Substitutions in a minibinder against a Caballeronia NUDIX domain-containing protein

The target is a NUDIX domain-containing protein from an unclassified Caballeronia.

Target sequence: MRVRATVLVVRHDAVLLVRQRGGPWYLPGGEVRHNELVMAAAIRELHEGTGAEASAAAFMWQHVSAQHLHHVFRVAIPADARLFTNPGQGVDEVRWVNIPLLHTMPVTPGTKAILARAAGINGSVGRAPPWANKGFGAGRPADF

Starting binder sequence: MKKYDKNSFAFKATKEQLKKYKKLLDKHGIAYGEMDLGDDTFLLFVFPKSKKQAKYLRFLIKNN

All structures and effects on binding described here are computed, and however reasonable they look, none has been measured.

The first variant is Tyr4→Arg/Ala10→Val. Binder Tyr4, in a loop, has no lasting contact, while Ala10, in the first strand, forms a backbone hydrogen bond with target Ala57. Computed binding goes down sharply, and the binder cannot be placed reliably. A branched valine may crowd the paired strands, though the arginine could also be responsible.

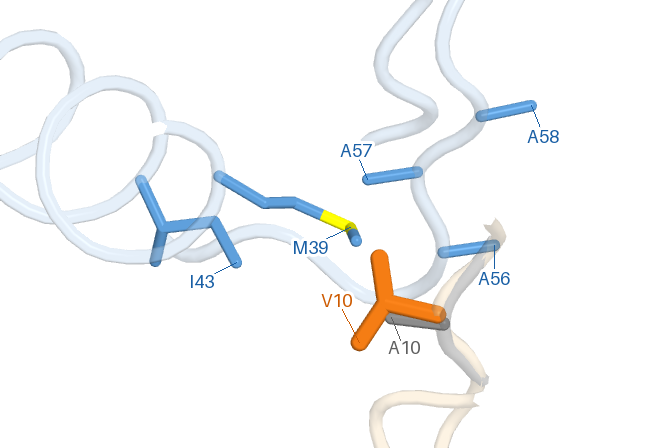
Ala10→Val overlaid on the earlier pose near target Met39, Ile43 and Ala57, with the old side chain gray, the new one orange and target residues blue. Each close-up shows one of several predicted models, with close polar atoms joined by dashes; only those that persist from model to model count as bonds in the text.

Asp5→Ile/Lys6→Glu alters the binder loop before that strand, where Asp5 grazes target Phe59 and Lys6 rests against it. Predicted binding is much stronger, and this variant becomes the running best. Ile5 lies against target Val38, Phe59 and His71, while Glu6 only brushes Phe59. The gain probably comes from covering a largely nonpolar patch with hydrocarbon instead of a carboxylate, although the substitutions are not tested separately.

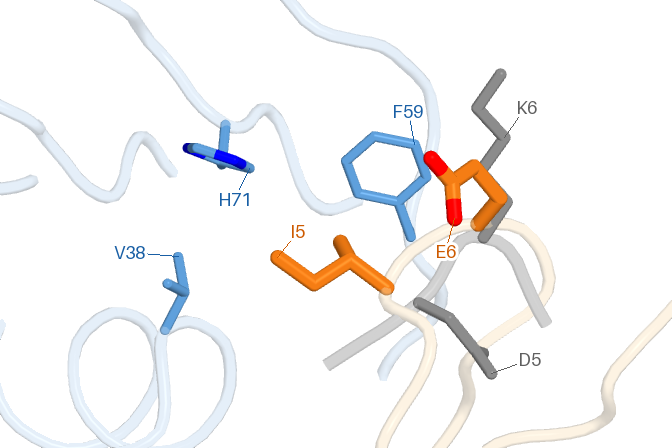
Asp5→Ile/Lys6→Glu with target Val38, Phe59 and His71.

Phe9→Ser/Lys12→Arg/Phe45→Leu/Arg58→Met follows. Binder Phe9 contacts target Ala58, and Lys12 touches target Ser55 and shares a backbone hydrogen bond with it. Binder Phe45, in the third strand, covers target Leu37, Met39, Ala40 and Ile43, and Arg58, in the second helix, meets target Phe144. Computed binding falls steeply, with no dependable pose. Removing two aromatic rings plausibly strips away much of the hydrophobic interface.

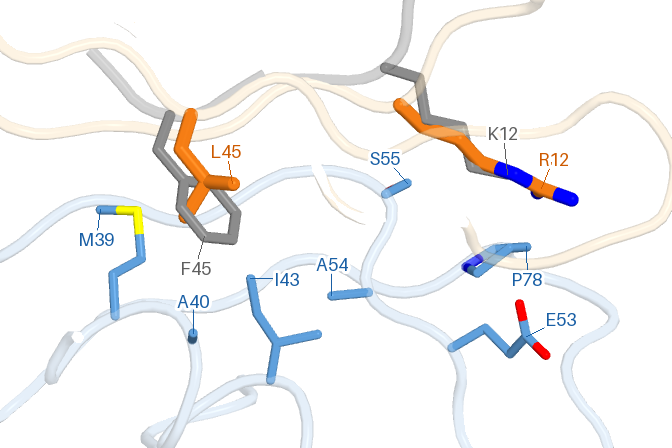
Phe45→Leu and Lys12→Arg with target Met39, Ala40, Ile43, Glu53 and Ser55.

In Ala10→Leu/Met35→Val, the binder residue paired with target Ala57 changes along with Met35, which reaches from the second strand to target Ala40 and Ile43. Predicted binding is far weaker and the complex is uncertain. Leucine may be too large for the strand junction, or valine too short to reach the target helix.

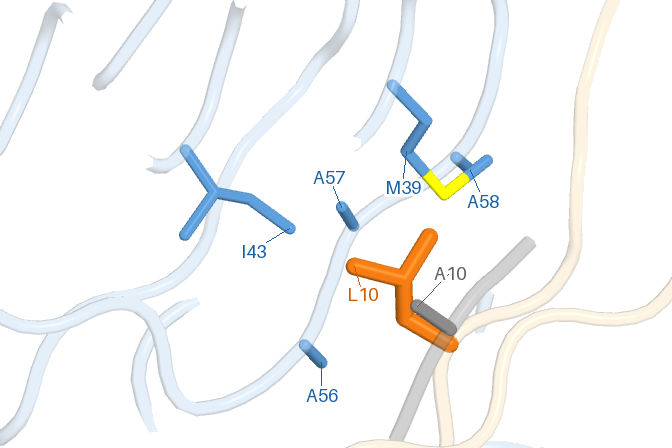
Ala10→Leu overlaid on the earlier pose near target Met39, Ile43 and Ala57.

Ile5→Leu/Ala10→Ser/Lys12→Arg/Leu37→Ile changes the binder's contact with target Val38, Phe59 and His71, the residues bonded to target Ala57 and Ser55, and binder Leu37, which skims target Glu53. Computed binding drops heavily, and no trustworthy arrangement emerges. These mild substitutions offer no obvious cause. Serine is small, so bulk at position 10 cannot explain every loss involving that site.

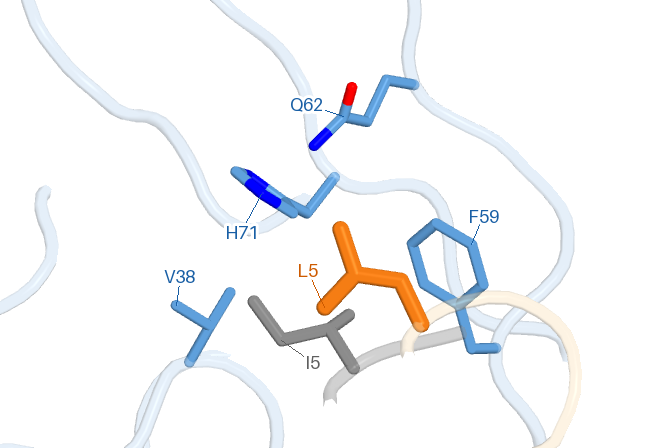
Ile5→Leu overlaid on the earlier pose near target Val38, Phe59, Gln62 and His71.

The variant Asn7→Phe/Phe9→Leu replaces a binder loop residue in slight contact with target Phe59 and the ring beside target Ala58. Predicted binding is much weaker, without a reliable model of the complex. Leucine may not replace the flat surface of Phe9, or the loop may depend on asparagine to turn.

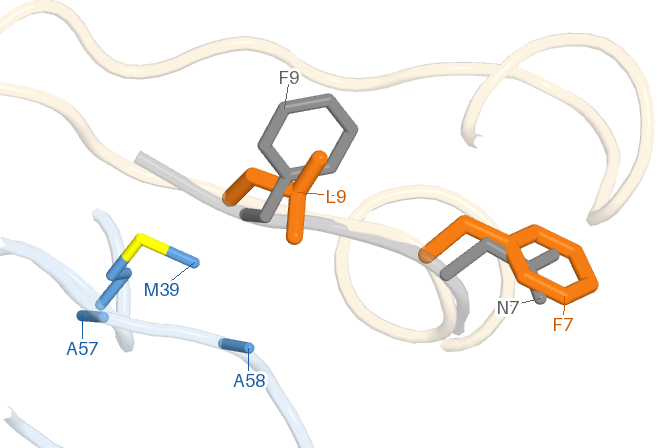
Asn7→Phe/Phe9→Leu with target Met39, Ala57 and Ala58.

Ser8→Leu/Met35→Ala involves binder Ser8, whose backbone bonds to that of target Phe59, and the methionine against target Ala40 and Ile43. Computed binding goes down a long way, leaving the binder's position unresolved. Alanine would give up the methionine's nonpolar reach, and leucine may disturb the end of the strand pairing.

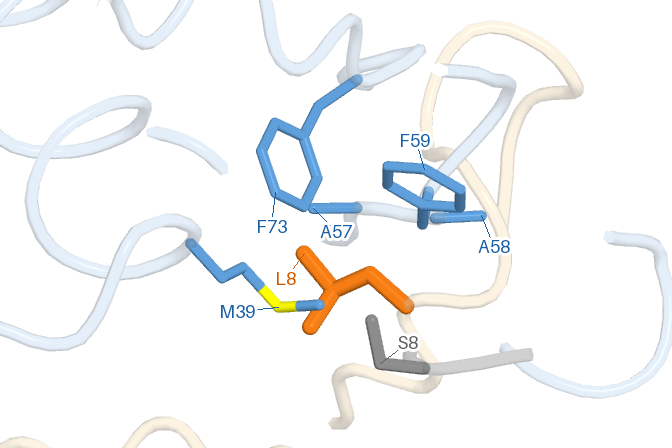
Ser8→Leu overlaid on the earlier pose near target Met39, Phe59 and Phe73.

With Glu6→Ala/Met35→Glu, the binder exchanges a residue at the fringe of target Phe59 and, again, its contact with target Ala40 and Ile43. Predicted binding is far weaker, and no credible pose is found. The likelier cause is a charge placed against a nonpolar helix face, where it would shed water without gaining a partner.

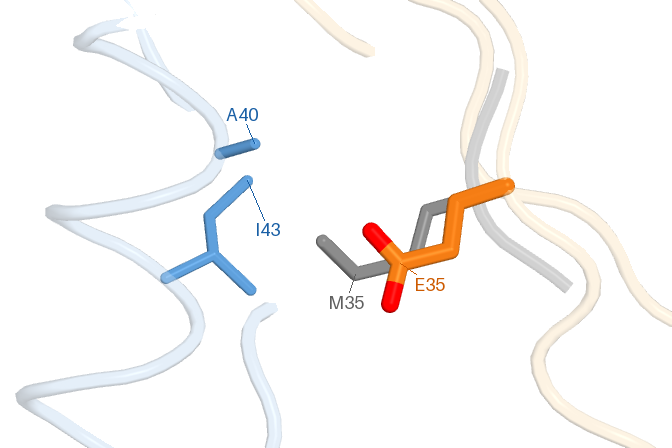
Met35→Glu overlaid on the earlier pose near target Ala40 and Ile43.

Gly33→Gln/Leu43→Tyr changes the binder's second and third strands. Gly33 has no persistent contact, and Leu43 lies against target Ile43. Computed binding goes up, making this the running best. Gln33 reaches target Leu37, while Tyr43 keeps the Ile43 contact, extends to target Ala54 and hydrogen-bonds to its backbone. Binder Lys12 trades side-chain contact with target Ser55 for a salt bridge with Glu53, while binder Lys3 and Met35 draw back from target Leu37 and Ala40, respectively. Tyrosine seems suited to this edge of the patch because it offers both a nonpolar ring and a polar tip, though Gln33 may share the credit.

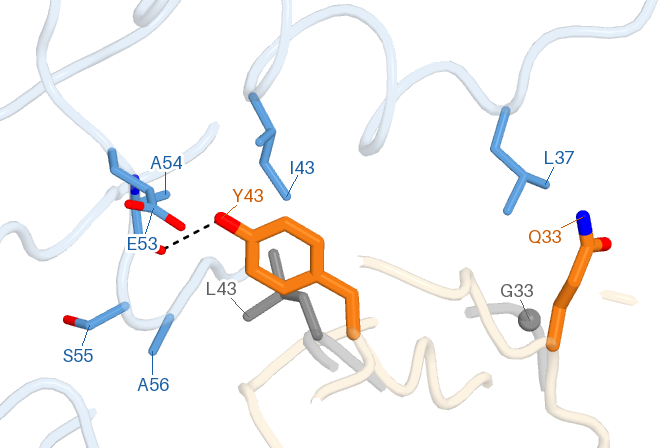
Gly33→Gln/Leu43→Tyr with target Leu37, Ile43, Glu53 and Ala54.

Leu24→Ile/Phe42→Tyr/Ile61→Val/Lys62→Ala comes next. Binder Leu24, in the first helix, and Phe42, in the third strand, do not engage the target, whereas Ile61 and Lys62, in the second helix, touch target Pro141 and Ala142. Predicted binding is stronger, and all four substitutions enter the running best. The pose shifts and none of the new residues holds a contact. Binder Phe11 and Arg58 also release target Pro141 and Ala142. The contacts do not explain the gain, but they suggest that the target's C-terminal tail is dispensable.

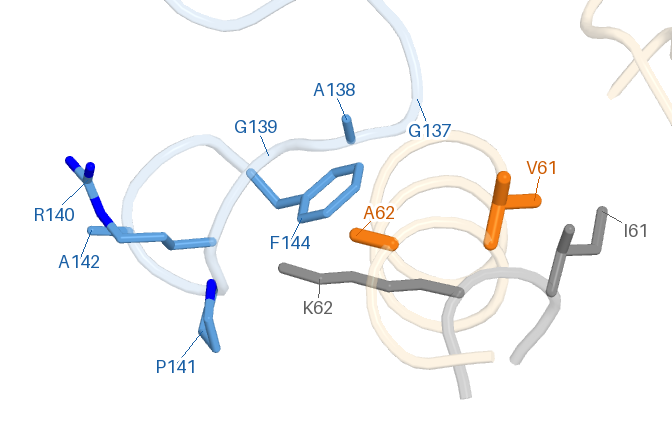
Ile61→Val and Lys62→Ala with target Arg140, Pro141, Ala142 and Phe144.

Phe45→Gln/Phe47→Leu replaces the binder ring over target Leu37, Met39, Ala40 and Ile43, and a loop ring beside Leu37. Computed binding declines steeply. In a shifted pose, Gln45 retains only Met39, Leu47 loses contact, and binder Ile5 leaves target His71. Binder Ala10 and Met35 gain contact with target Met39 and Ala40, but this apparently cannot replace broad aromatic cover of the hydrophobic patch.

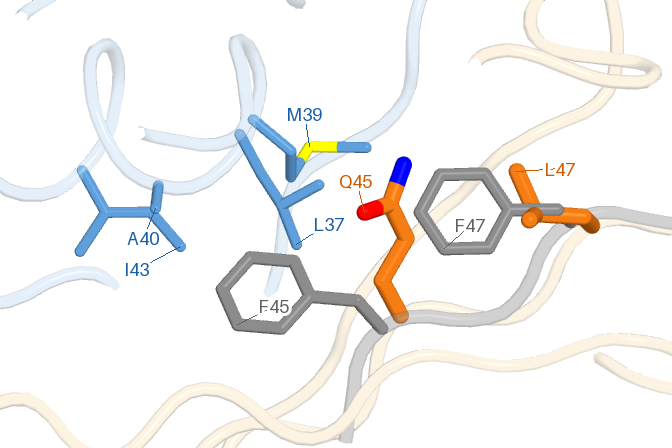
Phe45→Gln/Phe47→Leu with target Leu37, Met39, Ala40 and Ile43.

In Phe11→Leu/Phe59→Val, binder Phe11 lightly touches target Ser55 and Ala56, and binder Phe59, in the second helix, has no regular partner on the target. Predicted binding is weaker. The pose moves, yet Leu11 makes the same faint contacts and Val59 stays clear. The contacts give no explanation, although the rings may support the binder's own fold.

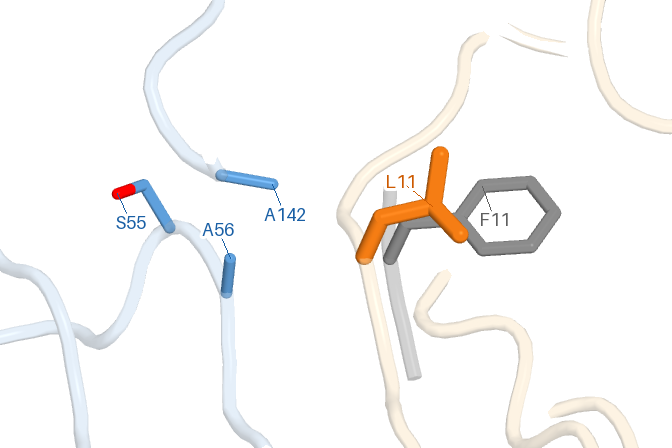
Phe11→Leu with target Ser55, Ala56 and Ala142.

Ser8→Met/Phe11→His/Lys55→Phe/Arg58→Leu alters the binder residue bonded to target Phe59, the ring near target Ser55 and Ala56, an unengaged helix lysine, and an arginine grazing target Ala58. Computed binding goes down markedly. Met8 keeps the backbone bond and adds target Val38, Met39 and Phe73, His11 meets target Ala56, and binder Phe55 and Leu58 reach target Arg140 and Phe144. However, the pose shifts and binder Ile5 loses target Phe59 and His71, which may outweigh the additions.

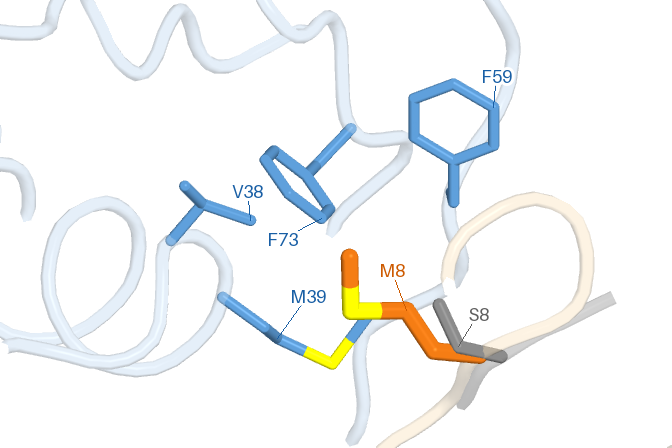
Ser8→Met with target Val38, Met39, Phe59 and Phe73.

Phe9→Gln/Ala10→Ile/Met35→Ile/Arg58→Asp changes the binder's ring against target Ala58 and its residue paired with target Ala57, plus light contacts from Met35 to target Ala40 and from Arg58 to target Ala58. Predicted binding is much weaker, and the pose is indeterminate. Every other substitution at positions 9, 10 and 35 has accompanied a similar loss, so any of them could be responsible.

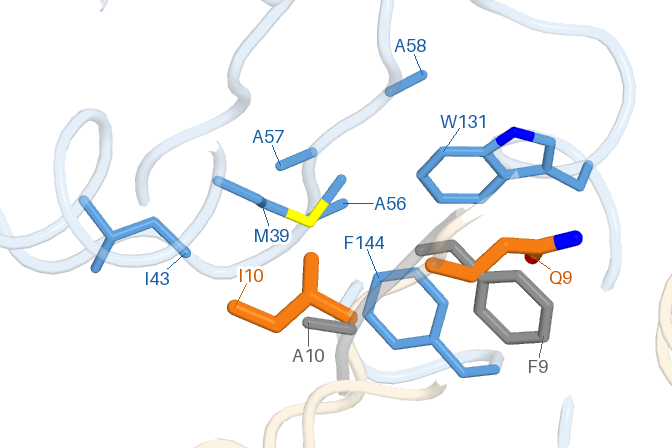
Phe9→Gln and Ala10→Ile overlaid with target Met39, Ile43, Ala57 and Ala58.

For Gln33→Leu/Lys55→Ala, binder Gln33 starts against target Leu37, while Lys55 makes no sustained contact. Computed binding goes down. Leu33 only grazes Leu37, Ala55 remains unengaged, and binder Ile5 loses target His71. Glutamine's longer reach may matter more here than hydrophobicity, though the loss of the lysine could contribute.

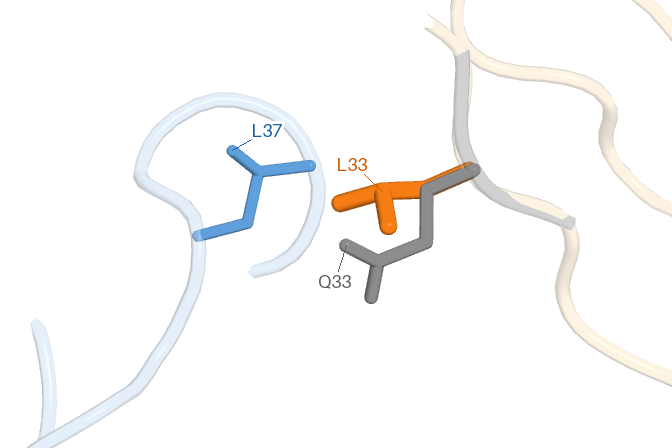
Gln33→Leu beside target Leu37, with the old binder overlaid on the new pose.

Ala31→Gln/Lys55→Ala/Arg58→Leu/Val61→Ile alters a binder loop and the second helix. Of these residues only Arg58 touches the target, lightly, at Ala58. Predicted binding is weaker. The binder shifts, Leu58 meets target Phe136, and binder Ile5 and Ala10 pick up target Val38 and Met39, while the other new residues stay unengaged. These added contacts do not account for the decline.

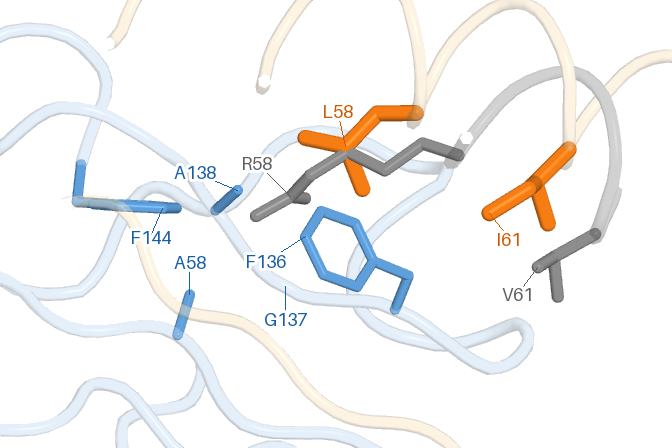
Arg58→Leu and Val61→Ile with target Ala58, Phe136 and Phe144.

Ala10→Trp/Tyr43→Val replaces the binder alanine paired with target Ala57 and the tyrosine that contacts target Ile43 and bonds to Ala54. Computed binding falls sharply, and the binder has no well-defined placement. Tryptophan probably does not fit at the strand junction, and valine cannot supply the tyrosine's hydrogen bond.

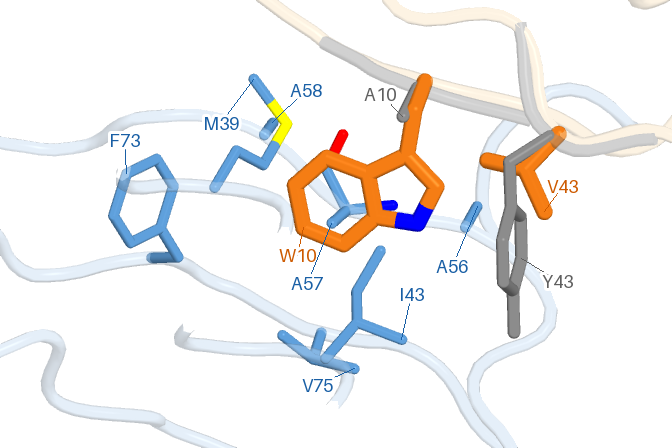
Ala10→Trp and Tyr43→Val overlaid on the earlier pose near target Met39, Ile43, Ala57 and Phe73.

Lys55→Val/Ala62→Met changes two binder helix residues, neither in stable contact with the target. Predicted binding is weaker. In the altered pose, Met62 touches target Lys134 and binder Ile5 gains target Val38, while Val55 remains apart. The cause is unclear, but every replacement of Lys55 has come with a decline, so its charge or helical preference may help indirectly.

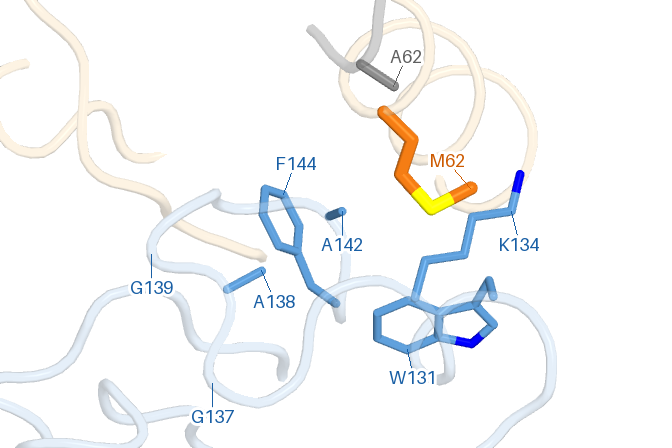
Ala62→Met with target Trp131, Lys134 and Phe144.

In Ile5→Trp/Tyr43→Ile, binder Ile5 starts against target Phe59 and His71, and Tyr43 against target Ile43 and Ala54. Computed binding goes down greatly. Trp5 spreads over target Val38, Phe59, Gln62 and His71, and binder Tyr4 gains contact with target Leu37 and a hydrogen bond to the Val38 backbone. Binder Ile43, however, only brushes the tyrosine's partners and lacks its hydrogen bond, and Lys12 returns to target Ser55, losing the Glu53 salt bridge. Weakening this edge probably costs more than the loop gains, although the tryptophan itself may be unfavorable.

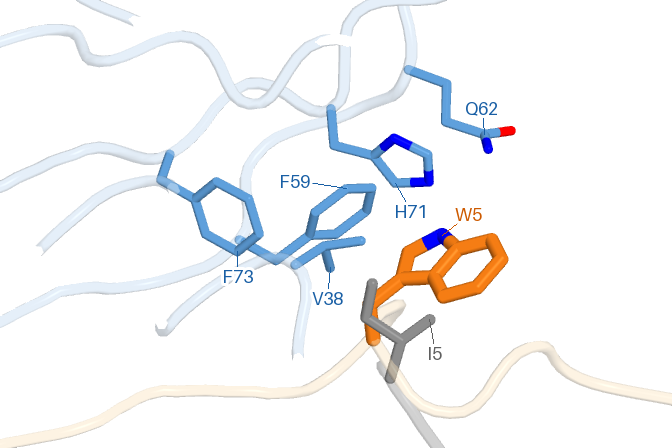
Ile5→Trp with target Val38, Phe59, Gln62 and His71.

The best design overall carries Asp5→Ile/Lys6→Glu/Leu24→Ile/Gly33→Gln/Phe42→Tyr/Leu43→Tyr/Ile61→Val/Lys62→Ala. Its predicted binding is much stronger than that of the starting binder, and its interface is modelled with confidence.

Final binder sequence: MKKYIENSFAFKATKEQLKKYKKILDKHGIAYQEMDLGDDTYYLFVFPKSKKQAKYLRFLVANN

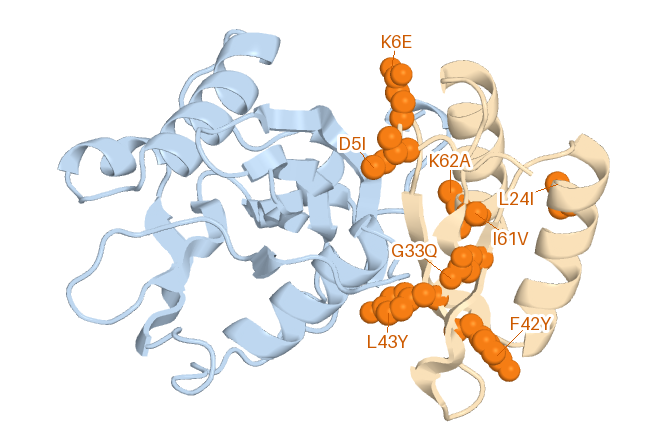
The final complex, with the target pale blue, the binder pale orange and side chains that differ from the start shown as orange spheres.

The predictions favor a binder that pairs with the target's strand and covers the adjoining hydrophobic surface. Binder Ser8 and Ala10 supply backbone hydrogen bonds to target Phe59 and Ala57, with aromatic Phe9 against target Ala58. Binder Phe45 spans target Leu37, Met39, Ala40 and Ile43, and Phe47 and the long side chain of Gln33 add cover at Leu37. At one edge, nonpolar Ile5 suits target Phe59 and His71. At the other, binder Tyr43 offers a ring to target Ile43 and a hydrogen bond to Ala54, and positively charged Lys12 pairs with target Glu53.

The predictions disfavor replacing binder Ser8, Ala10 or Met35, exchanging the interface phenylalanines for smaller or polar residues, and putting short branched side chains at position 43. Extra contacts with the target's tail bring no evident computed benefit. Because every variant combines substitutions, these preferences for individual positions remain inferences.